Scientist: The target is the Next to BRCA1 central domain-containing protein from a marine sediment metagenome: MSIENMKVTWLTDDTIRACATFRDYEEELTDPPTQLITYYDPEGLAHGTASHGTMNPGSISLGHWCNDFPIPAAGPTGDWKLSWRVTYTAGGGTFPVREIAHFKVADP

The starting binder is a nanobody, numbered sequentially along its chain: EVQLLESGGGLVQAGDSLRLSCAASGRVDSLNEMGWFRQAPGKEREFVAAIDWKRESTYYADSVKGRFTISRDNAKNTVYLQMNSLKPEDTAIYYCAADEEFVVDWEEWAPFVDYWGQGTQVTVSS

Structure prediction before any mutation:
């Protein structure tokens, strides 16, 4: 799992697009069967979530998934993060994987 | 790390009430969600109820709404499941679950649960 490069700084009331590429342990593109994304403000408060069935735009192509999140117009400004959780199957088991991406939110 | 210890399971008759407890210990300040799943024989583990500490919100599966109440004692780091008007179909092993992250889609939560308890058996006879 690799979260794609995002702008370092976003503005309040913007929509941030986060994208990820998923590969199995043989480096082949694969879709994860389950996903959860959570967006956290600088104080650790969750402002939004998406799941496998609610991501928008969702699947762009095999192993490529994106989600759009409208940043609140009221902020808060500062250091935000997203947590992207997926499962994958390996060695006869199902395993959760988590990636964190950090971004800044500023006033216009 | 967090450890979860369930208690309160048992054998009851249809229409009875039962209260389950789940005590959390360890690094409990990192938790955002706690809740309950259940697994009946031959079925998949299914979501029952959850409580979100920071939002102070409760959530329930449709099959238990109006009968079950989830609550929290912050001083004891304990979550309770009050089960009223029990039915034979409520028979299952009940598992405490905890997560360090916020969750909204409870049907997708089980694979991502950070910590599980060992389970407590609830049996409801007709």
């Amino acid at each position: 799992m690799s979260i794609e490069n995002m702008k370092v700084t976003w503005l309040t009331d913007d929509t941030i697009r986060a994208c990820a590429t998923f590969r199995d342990y043989e480096e082949e593109l694969t879709d994860p069967p389950t996903q959860l994304i959570t967006y956290y403000d600088p104080e650790g408060l969750a402002h939004g979530t998406a799941s496998h069935g609610t991501m928008n735009p969702g699947s762009i192509s095999l192993g490529h998934w994106c989600n759009d999140f409208p940043i609140p117009a009221a902020g808060p400004t500062g250091d935000w993060k997203l947590s992207w959780r997926v499962t994958y199957t390996a060695g006869g088991g199902t395993f959760p994987v988590r990636e964190i991406a950090h971004f800044k939110v500023a006033d216009p | 790390e967090v450890q979860l210890l369930e208690s309160g399971g048992g054998l009851v008759q249809a229409g009875d009430s039962l209260r389950l407890s789940c005590a959390a210990s360890g690094r409990v300040d990192s938790l955002n969600e706690m809740g309950w799943f259940r697994q009946a024989p031959g079925k998949e583990r299914e979501f029952v109820a959850a409580i979100d500490w920071k939002r102070e919100s409760t959530y329930y599966a449709d099959s238990v709404k109006g009968r079950f109440t989830i609550s929290r004692d912050n001083a004891k780091n304990t979550v309770y499941l009050q089960m009223n008007s029990l039915k034979p179909e409520d028979t299952a092993i009940y598992y405490c679950a905890a997560d360090e992250e916020f969750v909204v889609d409870w049907e997708e939560w089980a694979p991502f649960v950070d910590y599980w308890g060992q389970g407590t058996q609830v049996t409801v006879s007709s």

All structures and binding effects here are computed, not measured.

After V103T, does the binder bind the target more or less avidly?

Colleague: Far more avidly, the predictions say. In CDR3, the valine only grazes target R85, whereas the similarly sized but more polar threonine rests against target L36. Binder K54 and E108 gain hydrogen bonds to the backbone of target G44 and H52, while some contacts with target T49 and R98 go. The benefit may come from the loops settling differently. This becomes the reference.

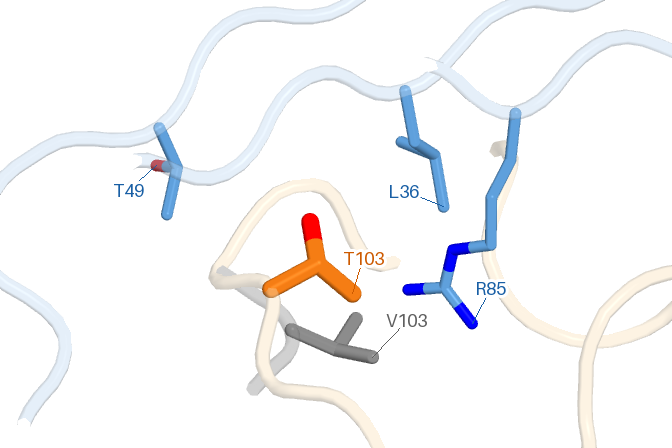
V103T near target L36, T49 and R85, with the old side chain gray, the new one orange and target residues blue. These views use one predicted model apiece and draw its polar contacts as dashes; the text counts only contacts that most of the models share.

Scientist: Is K54H/E101F/T103Y favourable or unfavourable for binding?

Colleague: Very unfavourable in the model, which finds no reliable binding position. In the reference, binder E101 hydrogen-bonds to target Y40 and S83 and forms a salt bridge with R98. A phenylalanine side chain can do neither. The binder's K54 bond and T103 contact are also at stake, so no single mutation can be blamed.

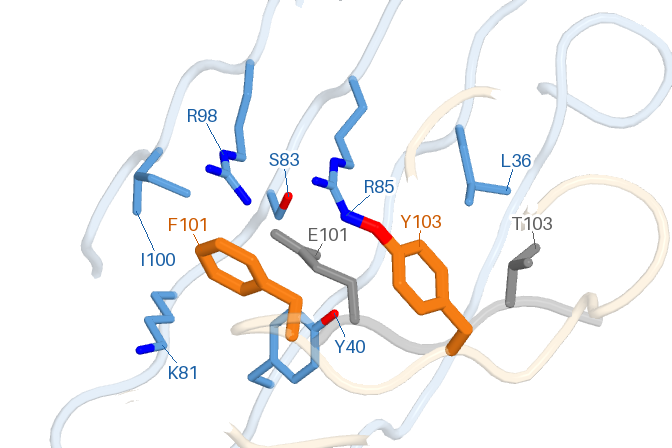
E101F and T103Y, with target L36, Y40, S83, R85 and R98.

Scientist: How does E101L/D105K/E108Y alter the way the binder recognises the target?

Colleague: Predicted recognition worsens sharply, and the placement becomes uncertain. Three CDR3 acids go at once: E101, D105, which hydrogen-bonds to target S51, and E108, which bonds to the backbone of target H52. The loop plausibly needs some of that polar chemistry.

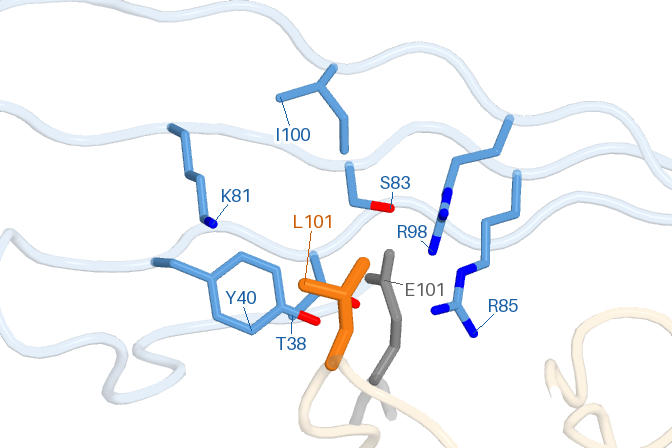
E101L, with target Y40, S83, R85 and R98.

Scientist: How would E101M/F102W/T103E change the interaction with the target?

Colleague: It would be expected to weaken it greatly; no dependable complex emerges. Methionine lacks the charge of binder E101, and the new glutamate puts a charge where the binder meets hydrophobic target L36. Tryptophan might also crowd binder position 102, whose backbone bonds to target T38 and Y40.

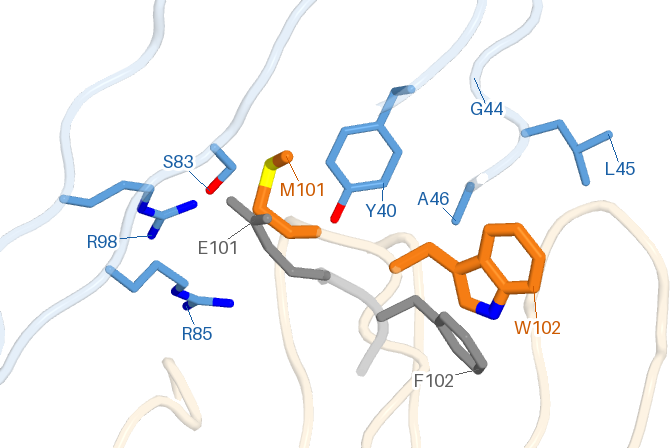
E101M and F102W, with target Y40, A46, S83, R85 and R98.

Scientist: With D105L/F112R, is binding tighter or looser?

Colleague: Much looser by prediction, with no trustworthy fit. Binder F112 lies across target T34 to L36, R85 to T87, and P96. Arginine replaces that ring with a positive charge beside target R85, a likely mismatch. Leucine also removes the side chain that bonds to target S51.

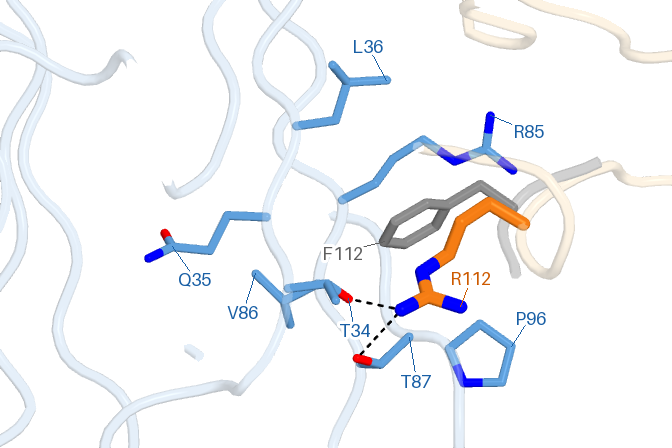
F112R, with target T34, L36, R85, T87 and P96.

Scientist: Is N32Q/E101D favourable for binding, or unfavourable?

Colleague: Favourable, as modelled. In CDR1, N32 hardly reaches target Y40 and G44, but the longer glutamine leans on Y40 and bonds to the G44 backbone. The shorter acid at binder 101 keeps its hydrogen bonds and forms salt bridges with both target R85 and R98. Binder D99 and D114 also pair with R98, though binder K54 loses its G44 bond. Either mutation could be responsible, and both enter the reference.

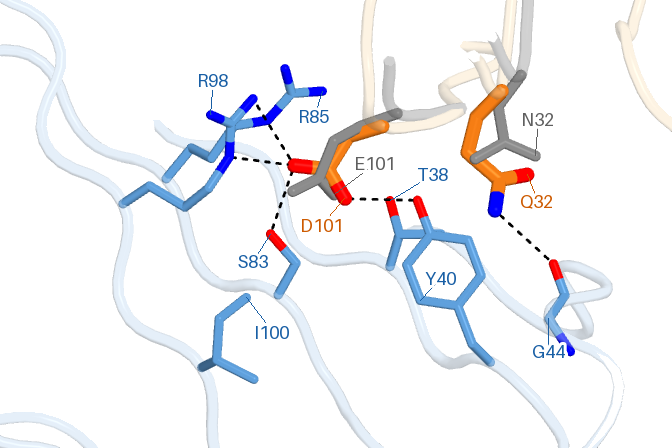
N32Q and E101D, with target Y40, G44, S83, R85 and R98.

Scientist: What does Q32N/T103V/P111N do to recognition?

Colleague: Predicted recognition worsens. Shortening binder 32 gives up its hold on target Y40 and G44, and binder F112 slips off target P96. Binder 111 stays peripheral. Valine at 103 still meets target L36, so that contact alone cannot explain threonine's earlier advantage.

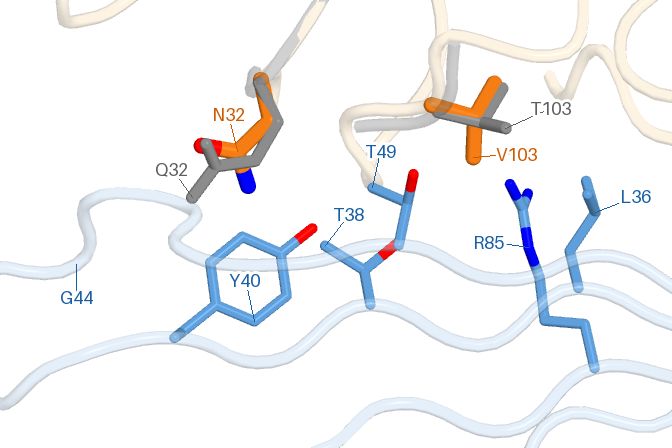
Q32N and T103V, with target L36, Y40 and G44.

Scientist: How would E100F change the interaction?

Colleague: It would weaken it severely, according to the model, which can no longer place the binder reliably. Binder E100 only brushes target Y40, so its contacts don't explain this. Perhaps it supports the shape or charge of CDR3.

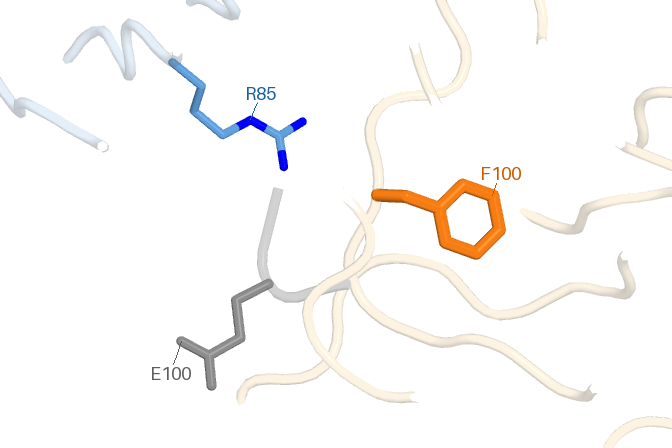
E100F laid onto the reference's pose, with target R85.

Scientist: After R55W/D101Q, does the binder hold on more or less avidly?

Colleague: Far less avidly, the computation suggests, with no convincing arrangement. In CDR2, R55 rests on target L45 and bonds to the A46 backbone, which a rigid tryptophan may not manage. Glutamine at binder 101 can hydrogen-bond but cannot form salt bridges with the target arginines.

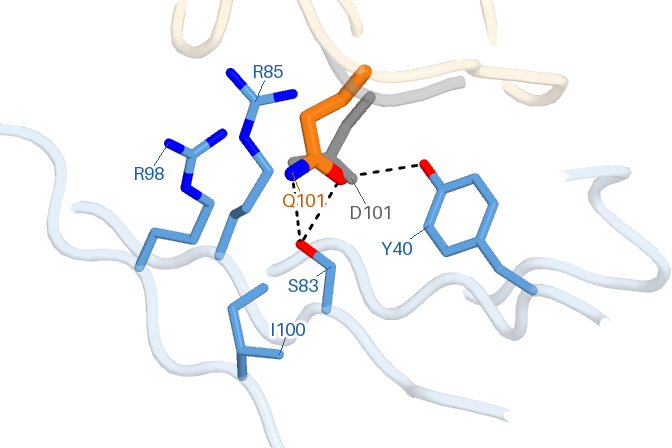
D101Q, with target Y40, S83, R85 and R98.

Scientist: Does F102V/D105S/F112L favour binding or disfavour it?

Colleague: It strongly disfavours predicted binding, although the binder still docks. V102 keeps its backbone bonds but loses target T49, and S105 scarcely reaches target S51. L112 retains target T34, R85 and T87 but lets go of Q35, L36, V86 and P96. Smaller side chains apparently cover too little surface, and new bonds from binder K54 and D114 don't compensate.

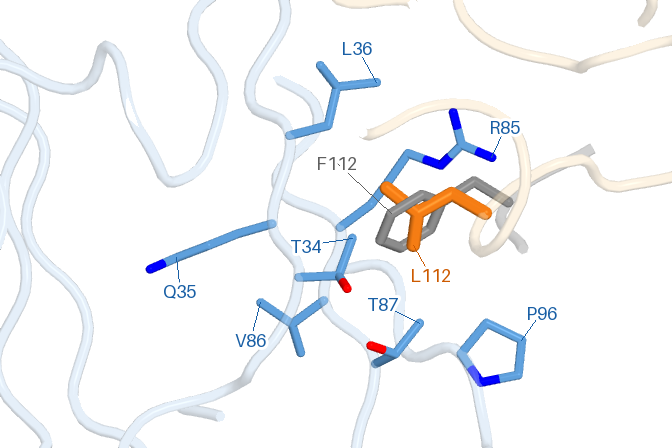
F112L, with target T34, Q35, L36, R85, V86, T87 and P96.

Scientist: How does T103V/P111G/D114S affect recognition?

Colleague: It worsens greatly in the prediction, leaving the binding position unresolved. Serine removes the salt bridge from binder D114 to target R98, and glycine may loosen the loop just before binder F112. The earlier threonine gain is undone too, and these effects can't be separated.

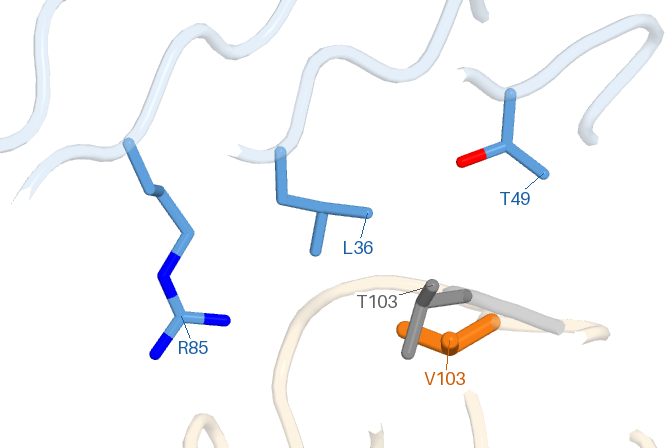
T103V, with target L36, T49 and R85.

Scientist: How would P111N alone change the interaction?

Colleague: It likely wouldn't; predicted binding is about the same. Proline skims target T87 and P96, and asparagine skims those and T34. This suggests the setback with Q32N/T103V/P111N came from the reversions at 32 or 103. The reference keeps its proline.

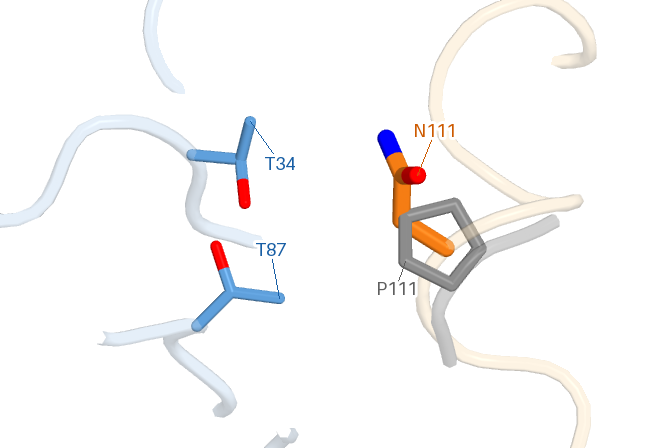
P111N, with target T34 and T87.

Scientist: Does Q32D/D101G/P111L make binding more or less avid?

Colleague: Much less avid, as computed, and no clear docking survives. Glycine removes the side chain linking binder 101 to target Y40, S83, R85 and R98. Aspartate at binder 32 is shorter than glutamine and cannot donate a hydrogen bond to the target G44 backbone. Both are plausible causes.

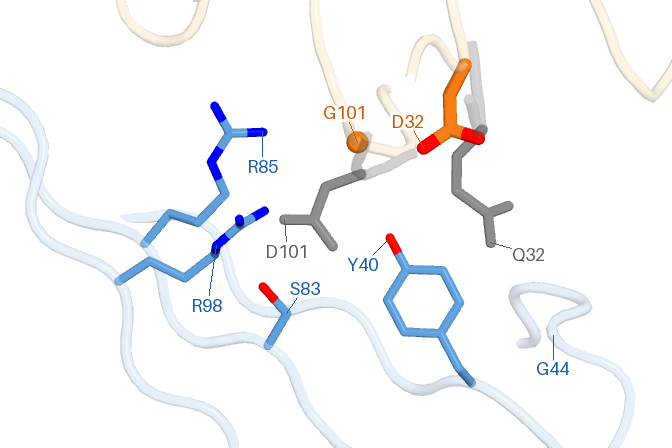
Q32D and D101G, with target Y40, G44, S83, R85 and R98.

Scientist: Is D101Y/F102L/P111A favourable or unfavourable?

Colleague: Strongly unfavourable in the model, without a credible bound position. Tyrosine puts a bulky, neutral ring where a small acid meets the target arginines. Leucine also replaces the binder ring that lies against target A46 and T49, which may add to the cost.

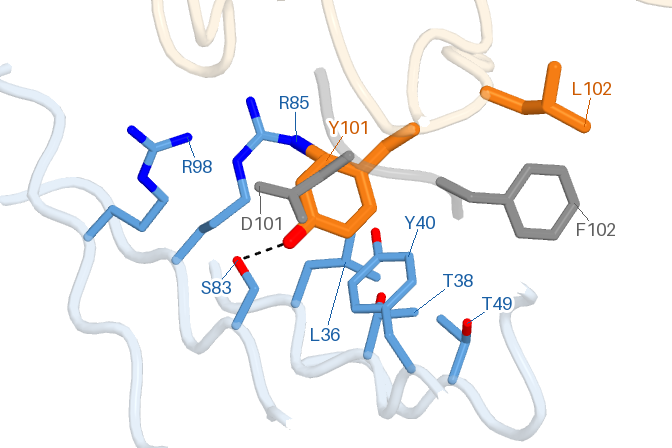
D101Y and F102L, with target T38, Y40, T49, R85 and R98.

Scientist: How does E33L/E108A/P111N alter recognition?

Colleague: Predicted recognition improves. In the reference, binder E108 only grazes target T34, L36 and S51, whereas the small, nonpolar alanine sits against L36. Binder 33 makes no lasting target contact either way, and 111 stays marginal. The alanine is a tempting explanation, but an indirect effect of L33 is possible. All three mutations join the reference.

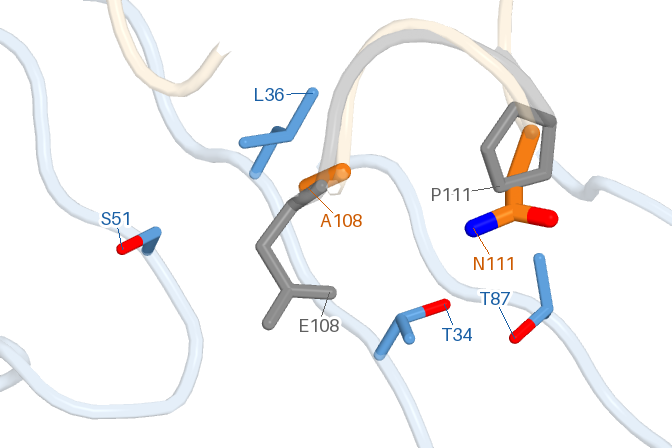
E108A and P111N, with target T34, L36, S51 and T87.

Scientist: How would D99N/D101N/D105R change the interaction?

Colleague: It would be expected to weaken it drastically, with the placement again in doubt. Binder D99 and D101 both pair with target R85 and R98. Asparagine keeps their shape but not their charge, which points to electrostatics, although arginine at binder 105 could also disrupt the bond to target S51.

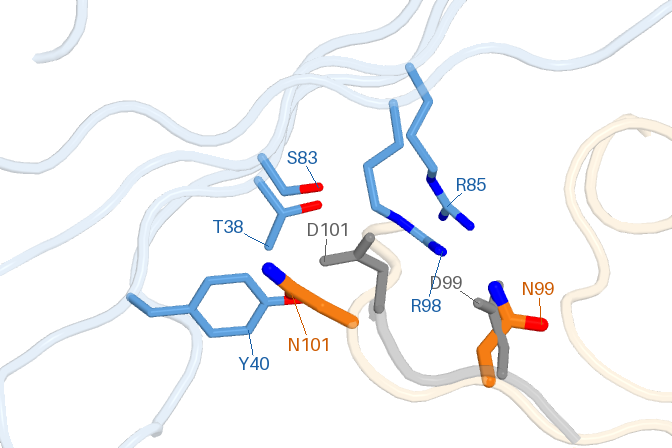
D99N and D101N laid onto the reference's pose, with target Y40, S83, R85 and R98.

Scientist: After D101R, does the binder bind more or less avidly?

Colleague: Far less avidly, by prediction. The arginine still bonds to target S83, but loses Y40 and brings positive charge close to R85 and R98. Binder D99 loses its bridge to R98, and binder F112 its backbone bond to R85. This lone mutation shows that position 101 matters in itself, probably through its charge.

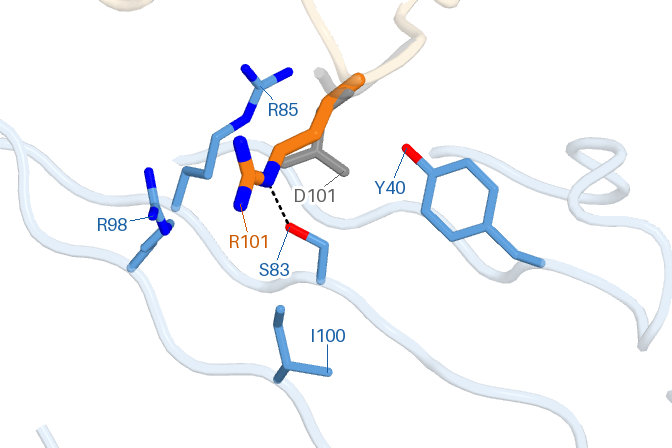
D101R, with target Y40, S83, R85 and R98.

Scientist: Which design comes out best overall?

Colleague: The one carrying N32Q/E33L/E101D/V103T/E108A/P111N, which has a confidently modelled interface and far better predicted binding than the start: EVQLLESGGGLVQAGDSLRLSCAASGRVDSLQLMGWFRQAPGKEREFVAAIDWKRESTYYADSVKGRFTISRDNAKNTVYLQMNSLKPEDTAIYYCAADEDFTVDWEAWANFVDYWGQGTQVTVSS

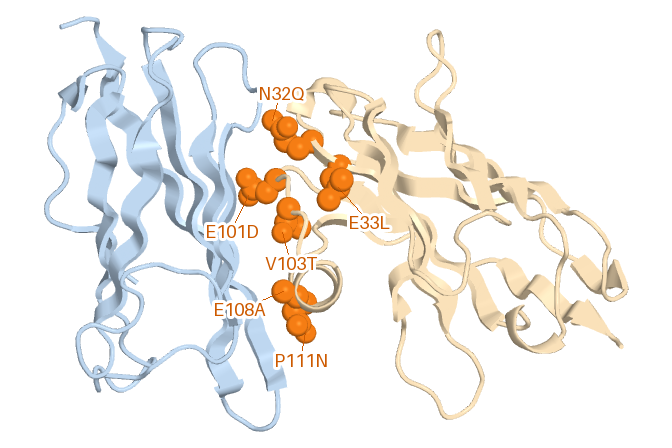
The final complex, with the target pale blue, the binder pale orange and side chains that differ from the start as orange spheres.

Scientist: So what does this target want from a binder?

Colleague: The predictions favour an acidic CDR3 facing target R85 and R98. Binder 101 is central, with aspartate in the best design also bonding to target Y40 and S83, and binder D99 and D114 in support. They favour phenylalanine at binder 112, spread over the target's strands, and at 102, against target A46 and T49. Near target L36, they favour the modest side chains of binder T103 and A108. Around the edge, binder Q32 and R55 bond to the target backbone, and D105 to target S51. Binder 111 accepts proline or asparagine.

The clearest things to avoid are positive charge at binder 101 and phenylalanine at 100. Neutralising the acids that face the arginines or replacing either interface phenylalanine also looks costly, though that evidence comes from combined mutations.